# Designing a minibinder against HPr

The target is the bacterial phosphocarrier protein HPr.

Target sequence: MVTRTVKVKNKNGIHLRLAGELVKAASMFSSEIMISKDSQEVNAKSILGVASLGAEYGAELVIKADGEDEEEAVSYLVKMIDSGFAEVKDE

Starting binder sequence: SLLAGTSPAKLRREARRALRILDRRADETGDPEEFIQLVVLVRRAIREADPELREILEEKLRELRREIRADPRKRRVARRILQ

Predicted starting complex, target first:
């Protein structure tokens, strides 16, 4: 199991559209992936869970992955969040 | 968690809580686009849901559709986004 911490860089937070992109990315991996904000932990592959976190600008998120691709999963998601979802801005 | 090893009753409780949170957020903005994004999210959740959650999500979608029909601003945005 791998755990990393990352802060939300998007000034408007992880709103519903970005939550959808995060779930899509998490779903590419076979590992179990959890995302925590404060005391609330959700499955990263659940659109309802991720969207309900209400991750605002500057929120500290804890990402945990457990599985065959756990390192790749955590690295990818941390990079996605830390970049402010840079590669998904065109919608 | 909304997933593995959780009893059906707990899964339903967690889903209802998440939907209430999302409702509150959409209401706070007052933005019809945010409301329609909630519709998009619920439609996606229905496709991805465990069978245990499908009825709750479909009921929610029916509620959201009724609100769209009752609000001209939401209807206009829905035609643009949900087509």
């Amino acid at each position: 199991m791998v755990t990393r911490t990352v802060k939300v860089k998007n000034k408007n937070g992880i709103h519903l559209r970005l939550a959808g992109e995060l779930v899509k990315a998490a779903s590419m991996f076979s590992s179990e992936i959890m995302i925590s904000k404060d005391s609330q932990e959700v499955n990263a592959k659940s659109i309802l869970g991720v969207a309900s976190l209400g991750a605002e600008y500057g929120a500290e998120l804890v990402i945990k992955a457990d599985g065959e691709d756990e390192e790749e999963a955590v690295s990818y998601l941390v990079k996605m969040i830390d970049s402010g979802f840079a590669e998904v801005k065109d919608e | 968690s909304l997933l593995a090893g959780t009893s059906p009753a707990k899964l339903r409780r967690e889903a209802r809580r998440a939907l209430r949170i999302l409702d509150r957020r959409a209401d706070e903005t007052g933005d019809p686009e945010e409301f329609i994004q909630l519709v998009v999210l619920v439609r996606r959740a229905i496709r991805e849901a465990d069978p245990e959650l499908r009825e709750i999500l479909e009921e929610k979608l029916r509620e959201l559709r009724r609100e769209i029909r009752a609000d001209p601003r939401k209807r206009r945005v829905a035609r643009r986004i949900l087509q």

All the structures and binding effects described here are computed, not measured.

## The binder's second helix and N-terminal loop

Q: Do isoleucine in place of the binder's Leu2, leucine in place of Glu34, alanine in place of Leu41 and lysine in place of Arg44 leave its affinity intact?

A: No, predicted affinity drops, and the starting design remains the reference, the best so far. In it, Leu41 rests against the target's Leu16 and Ile47, and Arg44 hydrogen-bonds to the backbone of target Gly20. The candidate cannot be placed reliably. Shrinking Leu41 may remove useful hydrophobic contact, but no single change can be blamed.

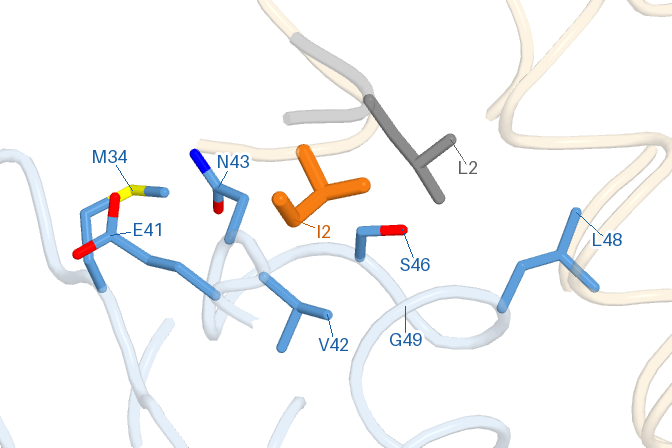
Isoleucine in place of Leu2, overlaid on the earlier pose near target Met34, Asn43 and Leu48, with the old side chain gray, the new one orange and the target blue. Here and below, any dashes link polar atoms that lie close in one sampled model; some don't hold up in repeat predictions, and the text doesn't count them.

Q: Had the binder carried isoleucine in place of Arg44, would it hold the target more firmly?

A: Yes, more firmly by prediction, and this becomes the reference. Arginine's hydrogen bond and its contacts with target Gly20 and Val23 go, while isoleucine only grazes target Ile47. The binder shifts: Leu41 reaches target Ala51, while Leu3 leaves target Asn43 and Ile21 leaves target Ser52. The benefit may come from this reseating.

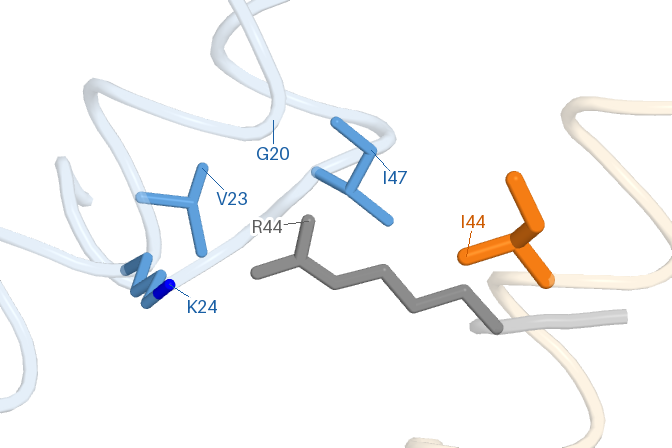
Isoleucine in place of Arg44, with target Gly20, Val23, Lys24 and Ile47.

## Around the target's Ala51 and Glu32

Q: If threonine went in place of Arg25, in the binder's first helix, would the complex be more or less stable?

A: Much less stable, the prediction says. Arg25 hydrogen-bonds to the backbone of target Ala51, and with threonine the binding position becomes uncertain. Threonine is probably too short to make that bond, and it is also a poorer helix former.

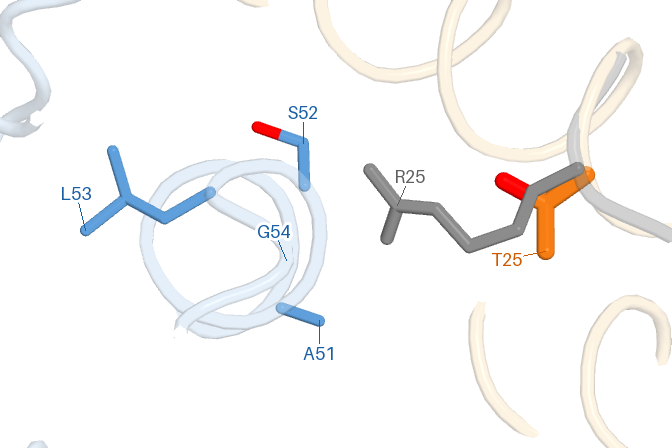
Threonine in place of Arg25, overlaid on the earlier pose near target Ala51 and Ser52.

Q: Should I worry that leucine in place of Ala4, in the binder's opening loop, might wreck binding?

A: No, predicted binding is about the same, and the reference stays. A backbone hydrogen bond to target Glu32 gives way to a faint touch, while binder Ile21 regains target Ser52. Loss and gain may cancel.

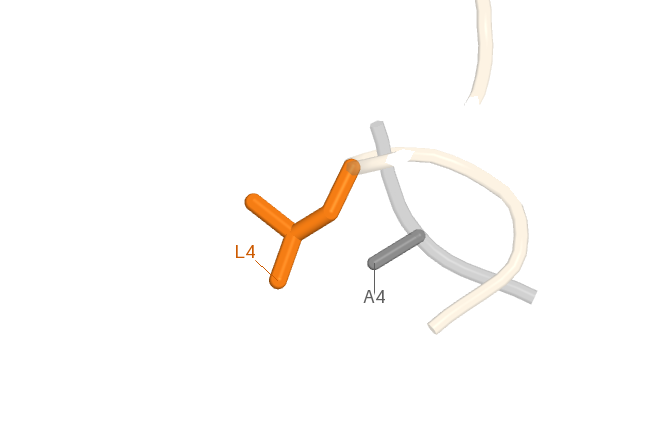
Leucine in place of Ala4, with no target residue close enough to draw.

Q: Does affinity survive tyrosine in place of Ala4, phenylalanine in place of Leu22, valine in place of Glu48 and alanine in place of Leu57?

A: No, predicted affinity falls steeply, and no dependable pose emerges. In the reference, Leu22 lies against target Ala51 and Ser52, where an aromatic ring might not fit. The other changes could matter as much.

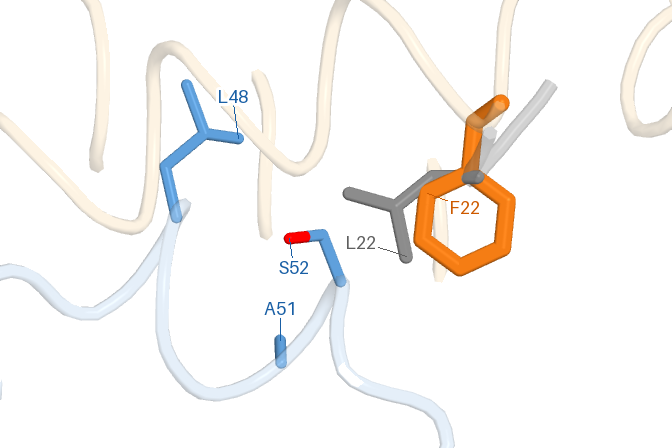
Phenylalanine in place of Leu22, overlaid on the earlier pose near target Leu48, Ala51 and Ser52.

## Around the target's Leu16 and Leu48

Q: With asparagine in place of Ala4, leucine in place of Arg25, tyrosine in place of Leu41 and lysine in place of Glu48, would the binder hold on more firmly?

A: No, it is expected to hold less firmly. Positions 4 and 25 lose their hydrogen bonds. Tyr41 keeps target Leu16 and Ile47 but trades Leu48 and Ala51 for Gly20. The shifted binder gains a salt bridge from its Glu33 to target Arg17, which apparently cannot make up for the combined losses.

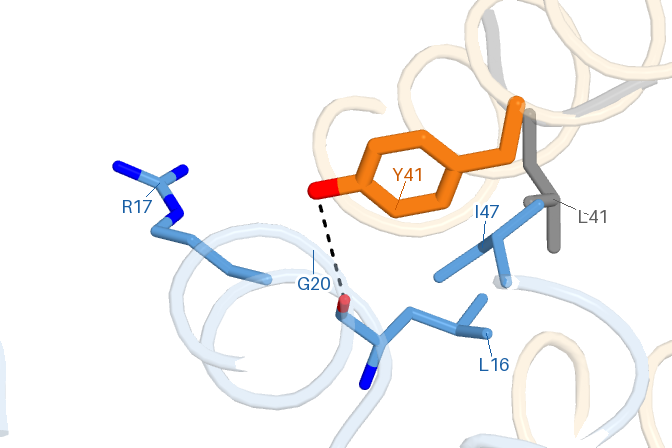
Tyrosine in place of Leu41, with target Leu16, Arg17, Gly20 and Ile47.

Q: Would phenylalanine in place of Leu57, in the binder's third helix, make the complex more or less stable?

A: Far less stable in the model. Leu57 just brushes target Leu48, and the candidate has no clear placement. So light a contact explains little, though the ring might disturb the binder's own packing.

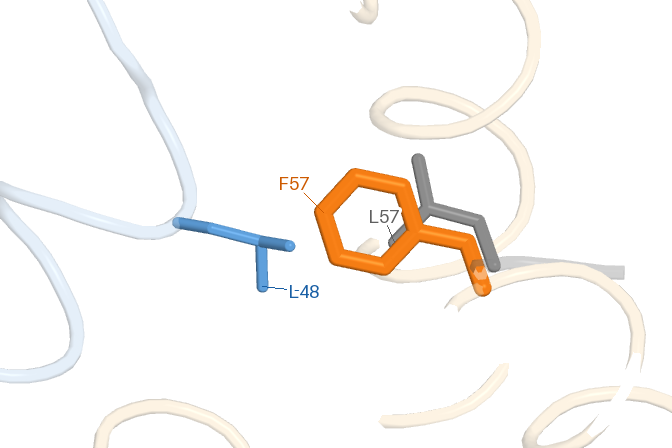
Phenylalanine in place of Leu57, with target Leu48.

Q: I'm worried phenylalanine in place of Leu3 might spoil binding. Should I be?

A: Yes, binding is predicted to worsen. This loop leucine nestles against target Met1, Met34 and Lys64, and with phenylalanine the pose is in doubt. A flat, rigid ring may suit that surface less well.

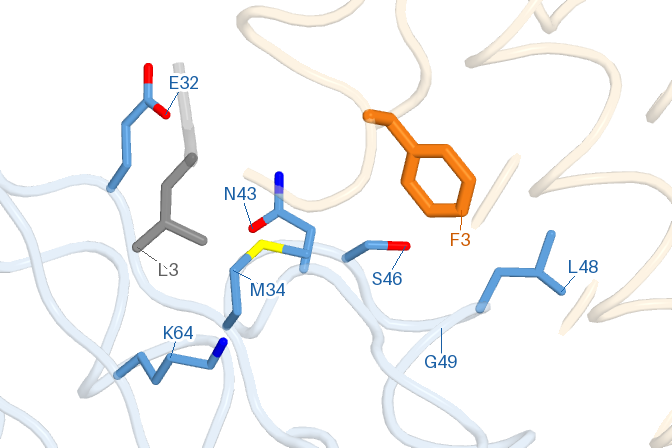
Phenylalanine in place of Leu3, overlaid on the earlier pose near target Glu32, Met34 and Lys64.

Q: Does glutamate in place of Gln37, in the binder's second helix, leave affinity intact?

A: Predicted affinity actually increases, and glutamate is carried forward into a new reference. Both side chains merely skim target Leu16, so the contacts do not explain the gain. The negative charge might complement target Arg17, but no salt bridge appears.

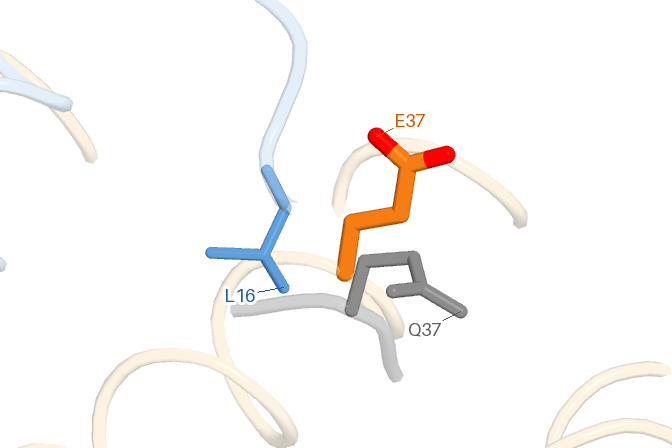
Glutamate in place of Gln37, with target Leu16.

Q: Had the binder's first helix carried arginine in place of Ala18, would its hold be firmer?

A: No, the computed hold is much weaker. Ala18 sits against target Leu48, and with arginine no trustworthy pose is found. The long side chain may lack room as this reference is seated.

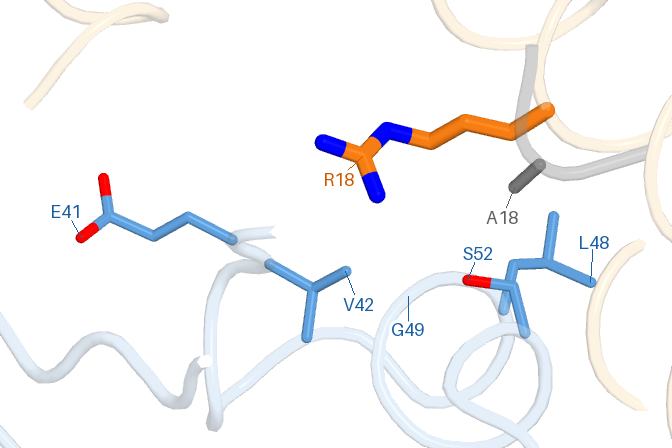
Arginine in place of Ala18, with target Val42, Leu48, Gly49 and Ser52.

Q: If valine went in place of neighboring Leu19, would the complex be more or less stable?

A: Much less stable, by prediction. Leu19 also covers target Leu48, and the candidate's position is unresolved. Valine is shorter and branches next to the backbone, so it probably reaches less well and weakens the helix.

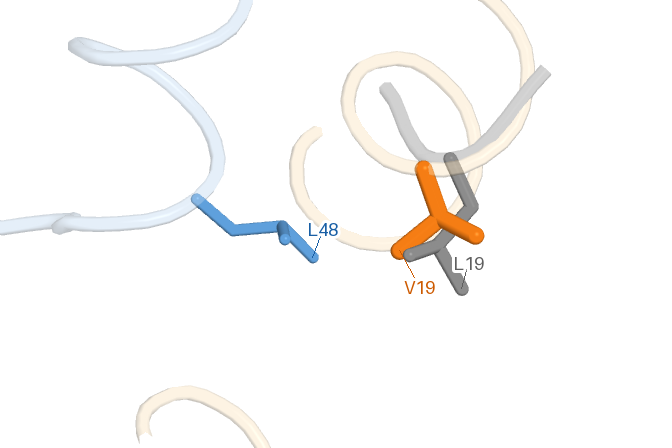
Valine in place of Leu19, overlaid on the earlier pose near target Leu48.

Q: Should I fear for binding with arginine in place of the binder's Glu48?

A: Yes, modelled binding worsens. Glutamate lightly touches target Ile47. Arginine also skims target Gly20, Val23 and Lys24, and binder Ala45 gains target Leu48. More contact does not help here, perhaps because a positive charge now approaches Lys24.

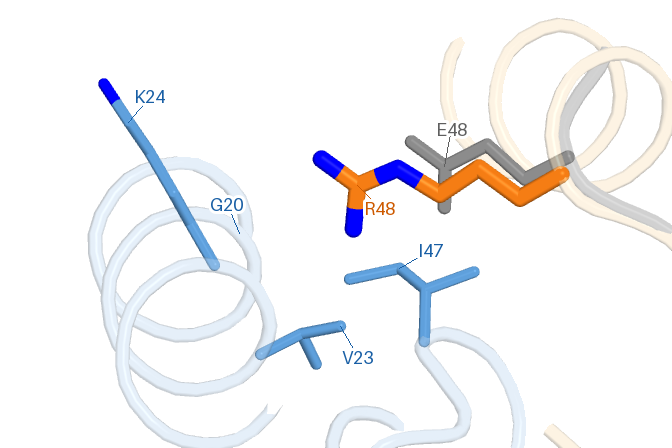
Arginine in place of Glu48, with target Gly20, Val23, Lys24 and Ile47.

Q: Now that the reference has Glu37, does phenylalanine in place of Leu57 leave affinity intact?

A: No, predicted affinity again drops sharply. Leucine's slight contact with target Leu48 again gives way to an uncertain pose, suggesting that the ring fits poorly with either residue at 37.

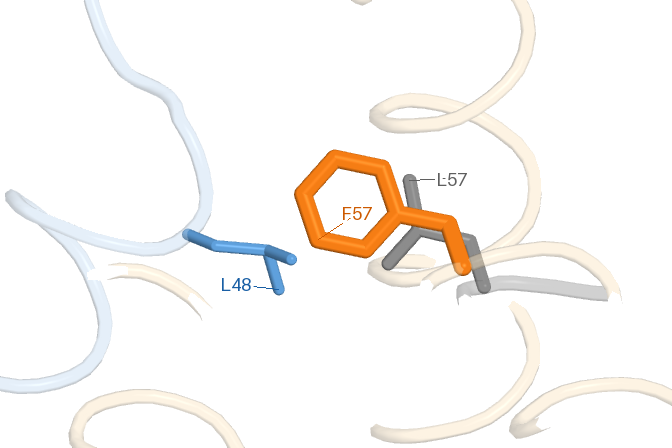
Phenylalanine in place of Leu57, beside target Leu48.

Q: Would the binder hold more firmly with asparagine in place of Ser1, glycine in place of Ala4, leucine in place of Ala18 and isoleucine in place of Leu41?

A: No, far less firmly in the model, which cannot settle on a placement. Ser1 and Ala4 have no lasting target contact in the reference, whereas Ala18 meets target Leu48 and Leu41 spans target Leu16, Ile47, Leu48 and Ala51. Reshaping those two is the likelier cause, though neither is isolated.

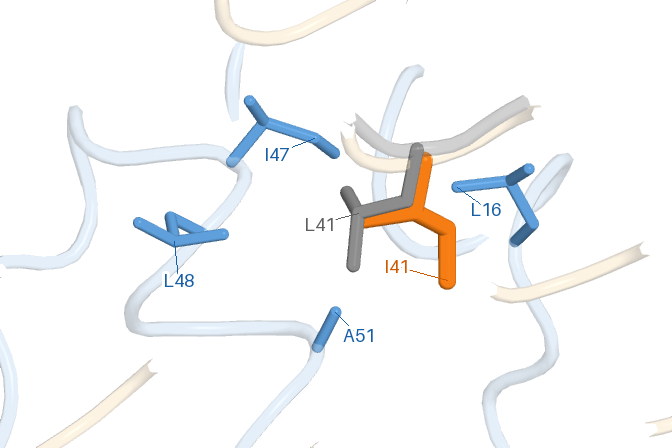
Isoleucine in place of Leu41, overlaid on the earlier pose near target Leu16, Ile47, Leu48 and Ala51.

## Around the target's Gln40 and Ser52

Q: With methionine in place of Ala4, glutamine in place of Leu11, arginine in place of Ala18 and glutamine in place of Asp23, would the complex be more or less stable?

A: More stable by prediction, and all four enter the reference. Met4 lies against target Glu32, Met34 and Asn43. Arg18 keeps target Leu48 and hydrogen-bonds to target Gln40 and Ser52, while neither glutamine makes steady contact.

The binder shifts, its Ser1 and Leu2 forming backbone hydrogen bonds to target Asn43, while Arg25 loses its bonds and Leu41 leaves target Ile47. Since arginine at 18 fares badly alone, its companions probably allow a pose that accommodates it.

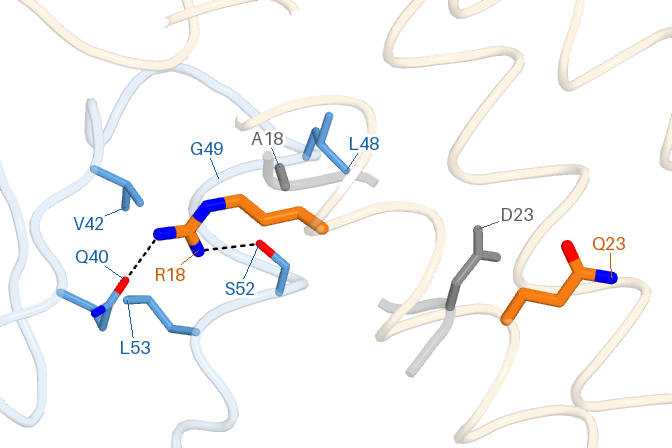
Arginine in place of Ala18 and glutamine in place of Asp23, with target Gln40, Leu48 and Ser52.

Q: I'm worried glutamine in place of Arg18 might wreck binding. Should I be?

A: No, it is predicted to enhance binding, and it is kept. The hydrogen bonds to target Gln40 and Ser52 go, but glutamine fits against target Leu48, Gly49 and Ser52. The binder moves again, giving up its bonds to target Asn43. Its Leu22 now meets target Ala51, and Arg25 again bonds to the backbone of target Ala51 and Ser52. The shorter side chain may let the first helix settle better.

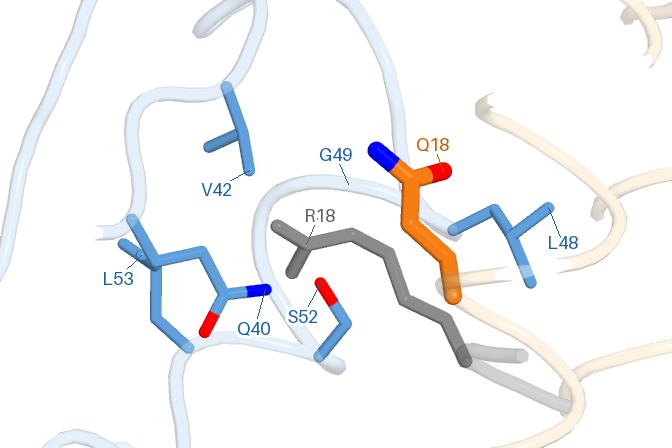
Glutamine in place of Arg18, with target Gln40, Leu48, Gly49 and Ser52.

## What HPr wants from a binder

That candidate is the best overall, with a confidently modelled interface and far better predicted binding than the start. It carries Met4, Gln11, Gln18, Gln23, Glu37 and Ile44.

Final binder sequence: SLLMGTSPAKQRREARRQLRILQRRADETGDPEEFIELVVLVRIAIREADPELREILEEKLRELRREIRADPRKRRVARRILQ

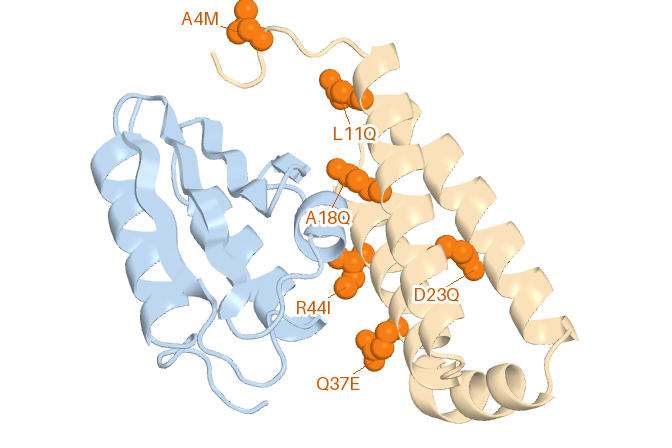
The final complex, with the target pale blue, the binder pale orange and side chains that differ from the start as orange spheres.

The predictions favor aliphatic side chains over the target's hydrophobic patch at Leu16, Ile47, Leu48 and Ala51, supplied by binder Leu19, Leu22, Val40, Leu41 and Ile44. At its edge, they favor a long hydrogen-bond donor, binder Arg25, for the backbone of target Ala51 and Ser52. Glutamine suits binder position 18 in the final context, glutamate suits 37, and the loop's Leu2 and Leu3 rest on target Met34.

They argue against phenylalanine at binder positions 3 and 57, valine at 19, threonine at 25 and arginine at 48. Arginine at 18 is tolerated only alongside other changes, and extra contacts or hydrogen bonds do not by themselves ensure better predicted binding.